Researcher: The starting design is a 126-residue nanobody against a WXG100 family type VII secretion target from Brachybacterium.

Target: MAFKGMNPEEGREVAQGVTEAGSQILELIDGVTQLVNSVEWVGPDYDAYRDEWNSFLSGPVAELVNGLEAKGKELTQHAEEQDVTSNQG

Starting nanobody: EVQLQASGGGLVQAGGSLRLSCAASGRTSSIRAMAWFRQAPGKEREFVTAIYVRIGITSYTDSVKGRFTISRDNAKNTVYLEMNSLKPEDTAVYYCATKRRRSRGNIWFPENYAYWGQGTQVTVSS

Here is the predicted structure of the unmutated complex.
Amino acid sequence: MAFKGMNPEEGREVAQGVTEAGSQILELIDGVTQLVNSVEWVGPDYDAYRDEWNSFLSGPVAELVNGLEAKGKELTQHAEEQDVTSNQG
Amino acid sequence: EVQLQASGGGLVQAGGSLRLSCAASGRTSSIRAMAWFRQAPGKEREFVTAIYVRIGITSYTDSVKGRFTISRDNAKNTVYLEMNSLKPEDTAVYYCATKRRRSRGNIWFPENYAYWGQGTQVTVSS
């Protein structure tokens, strides 16, 4: 019997790995953000740095995290489609 | 160990606006993300939006982008959902839920959320 499409078990494992990578990135960024927020620094230079940090979070970090979540969702959905197709008589 | 209280639902005309709140209490330091899901009659619960509470990153399902905005007030452990340009299709019970730090699983799937609020009804009339 020739294999067609995705092996659902392998697909779910990869989806979990992609999602786990996103979670690990979030944890590291959360830790660094906590350090940035702990700096005793007052004035317009601090306000500018904080705004730049927030832009970094809302731009490239958000793009990466949301991208990984989207890829994990796609793989999970493909695996679910394979299970449903394989289980239909 | 986390309790969630959702509020702010109601009846509104199409094109109108509502603001939902979800207040968290208990072990709130364990929360990675807070999300809104919704369930229309006869349908499965579906992801609407989430926010990663410590860093403020947000995610939205396509059908609500540009109309809904999630925000947070970490001092109050509360997230808000501003819902604008409401459509009859938005009619559902809206649930808030939390995903724990270091929990596995994608934010889009309800089975990956540990704690759930009771829900608040949103009804959009034509």

How does it sit?

Modeller: It lies against the target's helices. All structures and binding effects here are computed, not measured, and numbering is sequential along each chain, with no antibody scheme.

Binder R32 in CDR1, R54 in CDR2 and R101 in CDR3 form salt bridges with the target's acidic E27/D30 patch. In CDR2, Y52, I55 and I57 cover target L26, D30, T33, V61, A62 and V65, while T58's backbone hydrogen-bonds to target N66. Binder Y52 and CDR3's N106 and I107 hydrogen-bond to target E69. Binder W108 and F109 rest against target K73, with F109 also reaching T76.

Researcher: Does R54->H/I107->D/W108->D bind more or less avidly than this parent?

Modeller: Far less avidly, by prediction, with no reliable placement. The candidate gives up R54's salt bridge to target D30 and puts acids where the binder met target E69 and K73. Repulsion from E69 is plausible, but no single change can be blamed.

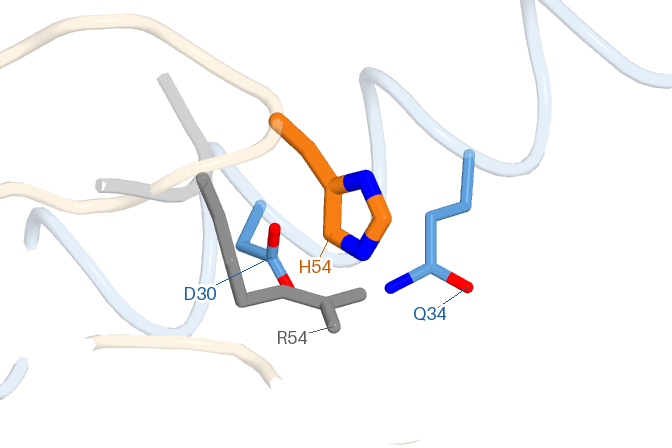
Binder R54->H near target D30 and Q34, with the old side chain gray, the new one orange and target residues blue, as in all close-ups. Throughout, dashed lines are the polar contacts of just the one model drawn; the text goes by what most predictions agree on, which may be fewer bonds.

Researcher: Were the binder to carry Y52->E, how would it fare?

Modeller: Likely far worse than the parent, and its position becomes uncertain. Tyrosine lays its ring against target L26 and V65 while hydrogen-bonding to E69. Glutamate presumably covers that nonpolar surface poorly and repels E69.

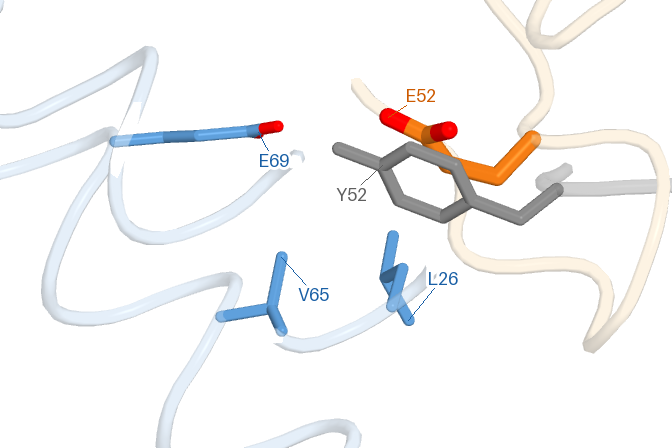
Binder Y52->E beside target L26, V65 and E69.

Researcher: Is I107->T/W108->L/A114->D expected to enhance or reduce affinity?

Modeller: It is expected to enhance it, and this becomes the parent. T107 keeps isoleucine's backbone hydrogen bond and close fit with target E69, and its hydroxyl allows a further hydrogen bond. L108 still meets target K73, and CDR3 position 114 has no lasting target contact either way. Binder N106 exchanges a hydrogen bond to E69 for one to target T19, while settling against E69. Threonine looks well suited here, though the changes share the credit.

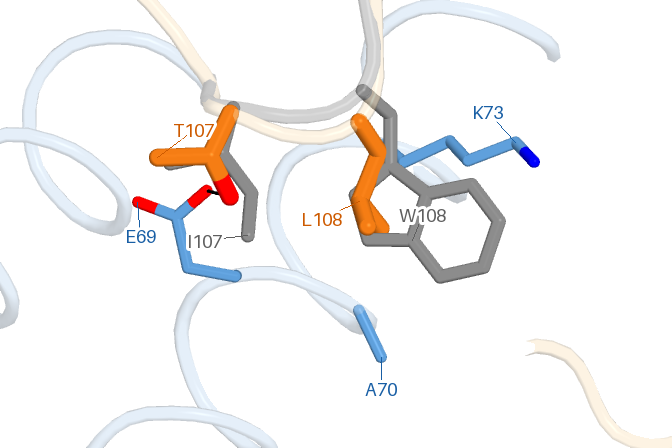
Binder I107->T and W108->L near target E69, A70 and K73.

Researcher: Does R104->K/G105->R/N106->Y gain or lose affinity?

Modeller: It is predicted to lose a great deal, with no convincing pose. In the parent's CDR3, R104 and G105 only graze target E20 and T19, while N106 hydrogen-bonds to T19 and E69's backbone. Bulky residues at 105 and 106 may crowd this turn.

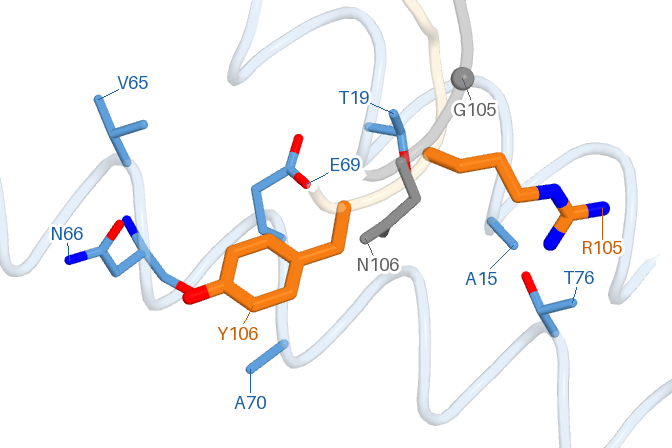
Binder N106->Y and G105->R, laid onto the parent's pose, with target A15, T19, V65, N66, E69, A70 and T76.

Researcher: What would you expect from N106->R alone?

Modeller: Much weaker binding, probably, again without a dependable pose. A positive charge near target E69 might seem attractive, but arginine is probably too long to reproduce asparagine's close hydrogen bonds.

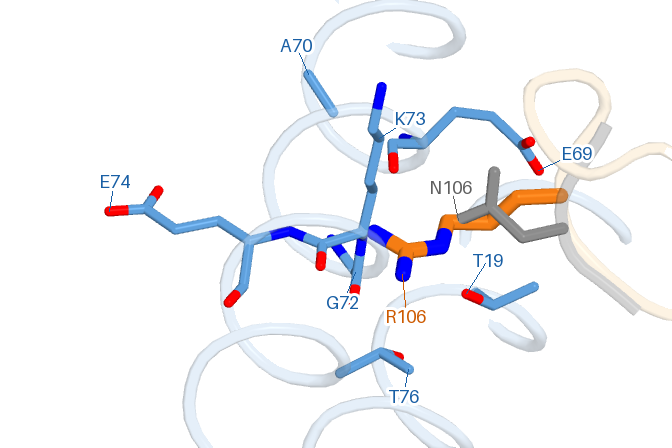
Binder N106->R, laid onto the parent's pose, with target T19, E69, A70, G72, K73, E74 and T76.

Researcher: Does G105->S/L108->N/F109->K bind more or less avidly?

Modeller: Less avidly, in the prediction. S105 gains a backbone hydrogen bond to target S23, but positions 108 and 109 let go of target K73 and T76. The binder shifts, and its Y52 leaves target V65 and picks up E27. Nonpolar side chains probably suit the hydrocarbon stem of K73 better than these polar ones.

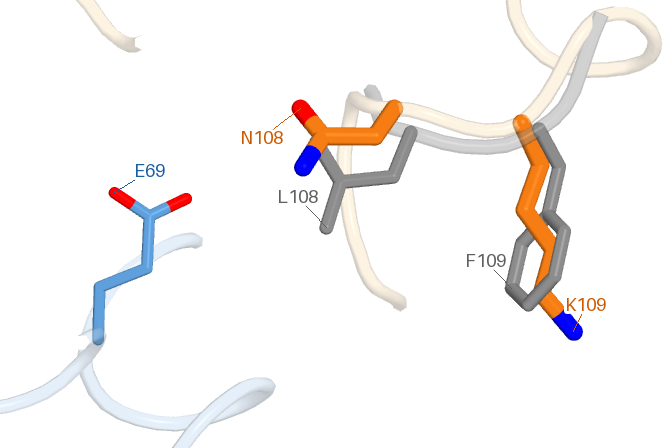
Binder F109->K and L108->N near target E69, with the old binder laid onto the new pose.

Researcher: How would Y52->E/I57->L/R101->Y fare against the parent?

Modeller: Likely far worse, with no trustworthy placement. It alters Y52's contact with target L26 and V65, I57's with V61 and A62, and R101's salt bridge to D30. Y52->E was already damaging alone, so this says little about the other changes.

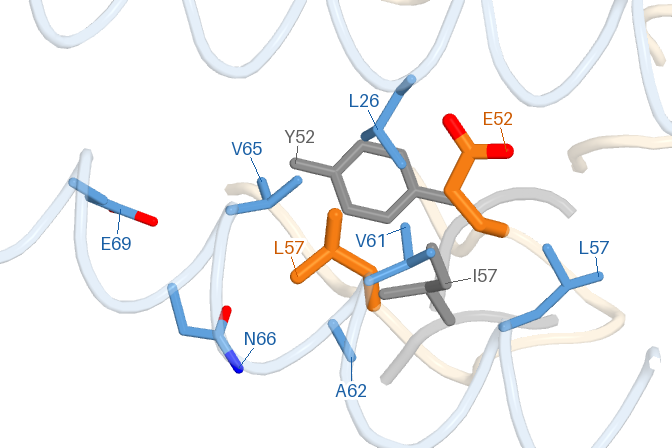
Binder I57->L and Y52->E with target L26, L57, V61, A62, V65, N66 and E69.

Researcher: Is N106->D expected to enhance or reduce affinity?

Modeller: It is expected to reduce it sharply, leaving the pose unresolved. Aspartate is about asparagine's size, but cannot donate a side-chain hydrogen bond and brings negative charge beside target E69. Together with the arginine result, this suggests that the site needs a compact, neutral donor.

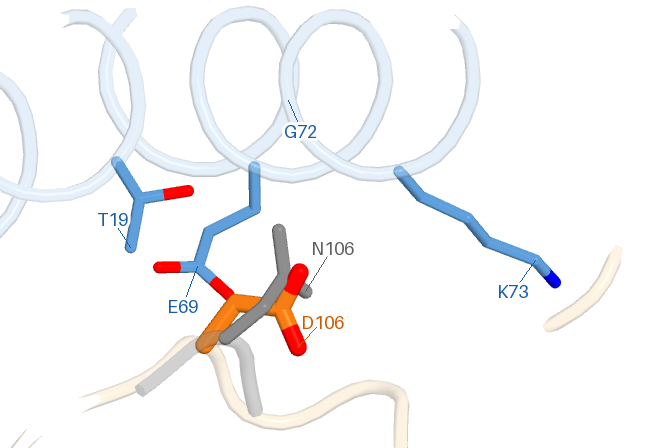
Binder N106->D, laid onto the parent's pose, with target T19, E69, G72 and K73.

Researcher: Does I55->V/R104->G/L108->Q gain or lose affinity?

Modeller: It loses predicted affinity. The shorter V55 keeps target D30 but no longer reaches L26 or T33. G104 gives up a faint touch on target E20, and binder N106 loses its T19 bond and its snug fit against E69. Q108 adds a hydrogen bond to target K73, which apparently does not compensate.

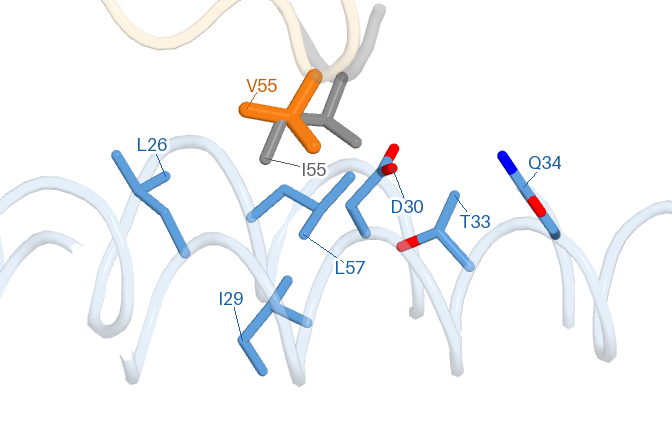
Binder I55->V with target L26, I29, D30, T33, Q34 and L57.

Researcher: What would you expect from S103->N?

Modeller: Stronger binding, probably, and it joins the parent. Neither residue at this CDR3 position holds a target contact. However, neighbouring R104 now forms salt bridges with target E20 and E27, and binder L108 reaches E69. The effect seems indirect, perhaps through the loop's shape.

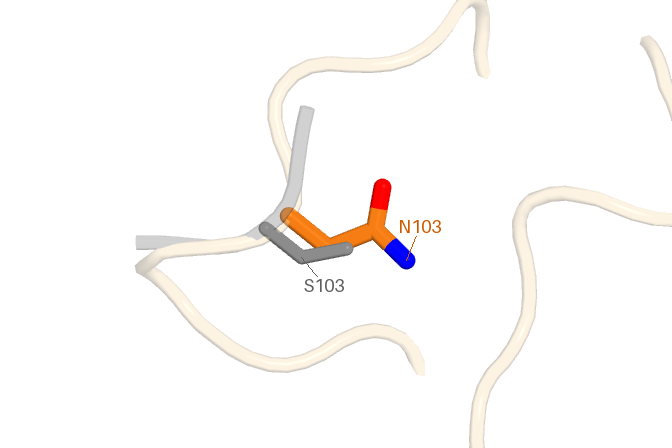
Binder S103->N, with no target residue close enough to draw.

Researcher: Does K99->Q bind more or less avidly?

Modeller: More avidly, by prediction, so it is carried forward too. Position 99, at the start of CDR3, has no steady target contact before or after. Binder R32 trades its salt bridge with target E27 for a hydrogen bond to S23, and binder I55 leaves target T33 and gains I29 and L57. That more hydrophobic seat may help, though the contacts do not show how glutamine brings it about.

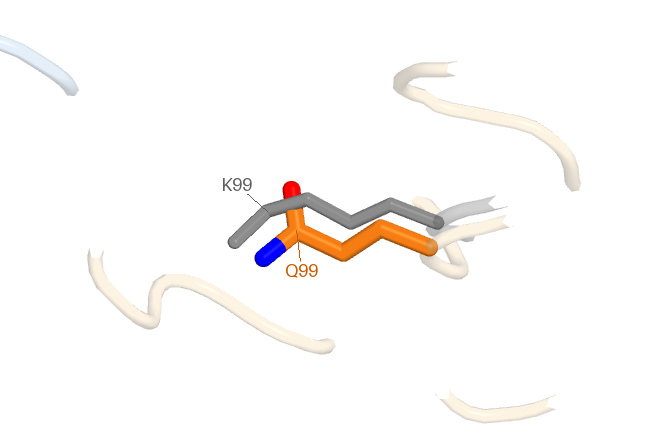
Binder K99->Q, with no target residue near enough to show.

Researcher: How would the binder fare with L108->V?

Modeller: Likely worse than the parent. Leucine spans target E69 and K73, whereas valine reaches only K73. Binder R104 gains contact with target S23, but N106 loses its T19 bond. Being nonpolar seems insufficient here without enough reach.

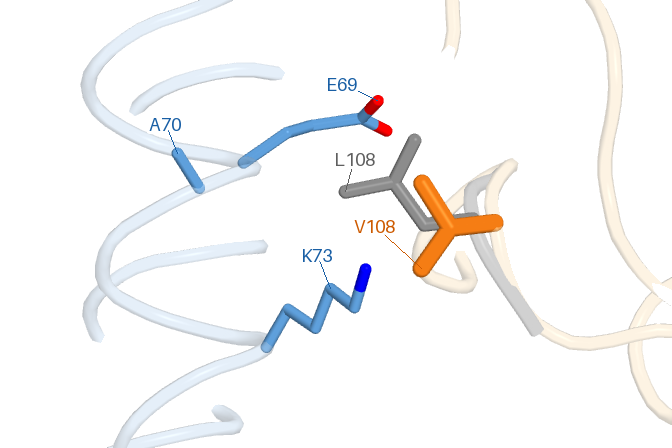
Binder L108->V near target E69, A70 and K73.

Researcher: Is G105->I expected to enhance or reduce affinity?

Modeller: It is expected to reduce it greatly. Glycine merely skims target T19 and E69, while isoleucine presses against S23 and L26. Meanwhile binder I55 loses target L57, R104 loses its E27 salt bridge, and N106 loses T19. The added bulk probably pushes better contacts apart.

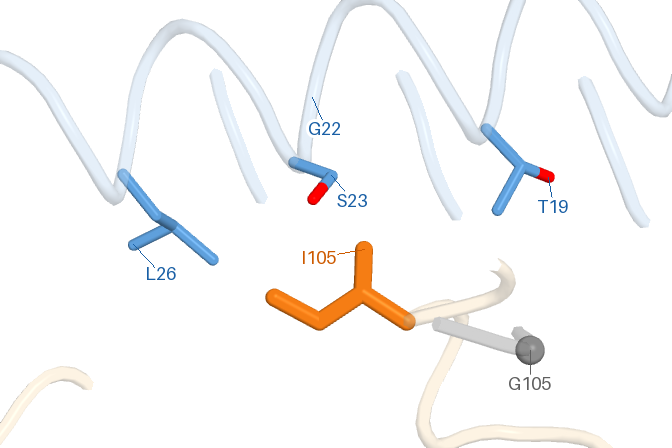
Binder G105->I with target T19, G22, S23 and L26.

Researcher: Does S59->R/T107->K/L108->V gain or lose affinity?

Modeller: A large loss is predicted, with no credible pose. In the parent, CDR2's S59 only brushes target N66, while T107 and L108 fit closely around E69. Valine at 108 already costs something, and long, charged residues at 59 and 107 may add crowding, but their shares cannot be separated.

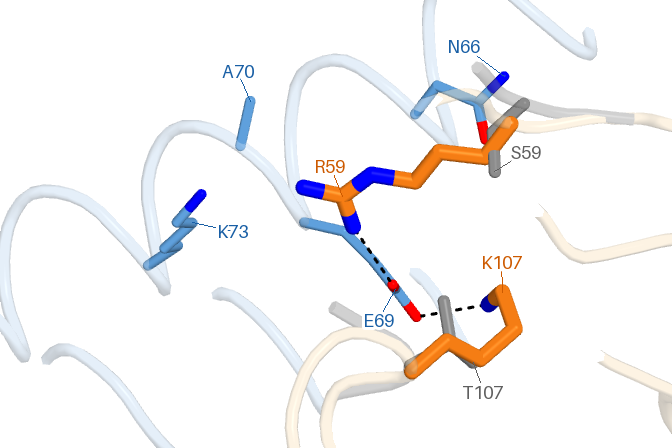
Binder S59->R and T107->K with target N66, E69, A70 and K73.

Researcher: What would you expect from R32->S/S59->L/R104->H?

Modeller: Much weaker binding, likely. S32 drops the hydrogen bond to target S23, and H104 leans on S23 instead of bridging to E20 and E27. L59 gains contact with target N66 and E69, but binder Y52 loses its E69 bond and I55 loses target L57. Removing the arginines from an acidic face is a plausible contributor.

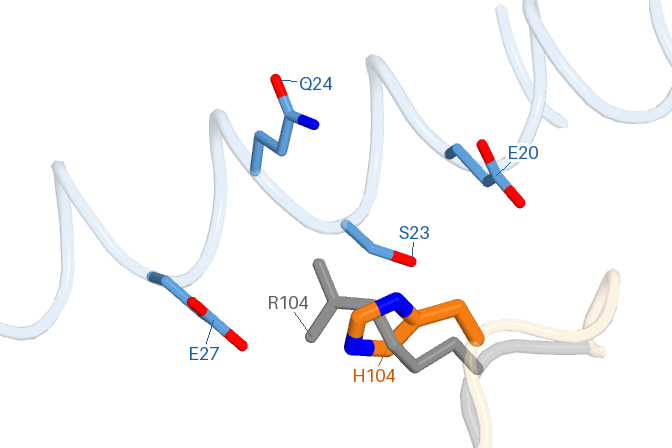
Binder R104->H with target E20, S23, Q24 and E27.

Researcher: Does R54->S bind more or less avidly?

Modeller: About equally avidly, by prediction, and the parent stays. Serine replaces the salt bridge to target D30 with a hydrogen bond, so a neutral polar partner seems sufficient there.

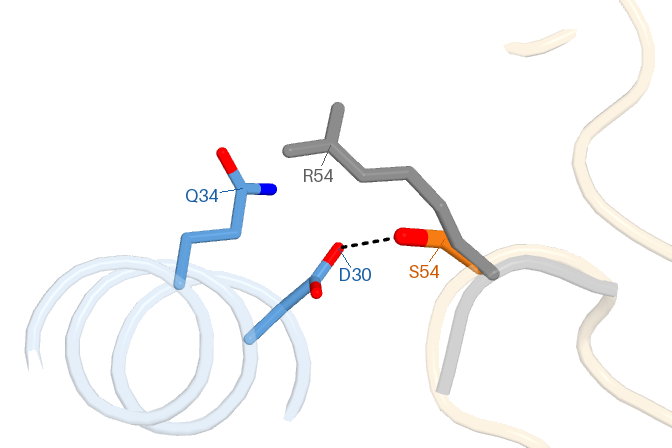
Binder R54->S near target D30 and Q34.

Researcher: Which design comes out best overall?

Modeller: The one carrying K99->Q/S103->N/I107->T/W108->L/A114->D. Its predicted binding is far better than the start's, with moderate confidence in the interface.

Final nanobody: EVQLQASGGGLVQAGGSLRLSCAASGRTSSIRAMAWFRQAPGKEREFVTAIYVRIGITSYTDSVKGRFTISRDNAKNTVYLEMNSLKPEDTAVYYCATQRRRNRGNTLFPENYDYWGQGTQVTVSS

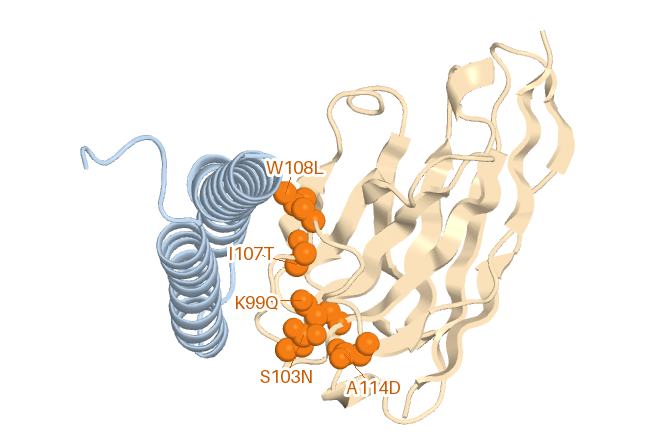
The final complex, with the target pale blue, the binder pale orange and side chains that differ from the start as orange spheres.

Researcher: What does this target want from a binder?

Modeller: The predictions favor neutral hydrogen-bond donors around target E69, supplied by binder Y52, N106 and T107, with N106 also reaching target T19. They favor hydrophobic cover from Y52, I55 and I57 over target L26, I29, L57, V61, A62 and V65, alongside T58's backbone bond to N66. Toward target K73 and T76, they favor nonpolar side chains with enough reach, as in L108 and F109.

On the acidic side, the favored design pairs binder R104 with target E20 and E27, and R32 with S23, while position 54 accepts arginine or serine opposite D30. Binder Q99 and N103 appear to help without contacting the target. The changes to avoid are an acid at 52 or 106, a long side chain at 106, bulk in place of G105, and shortening L108 to valine.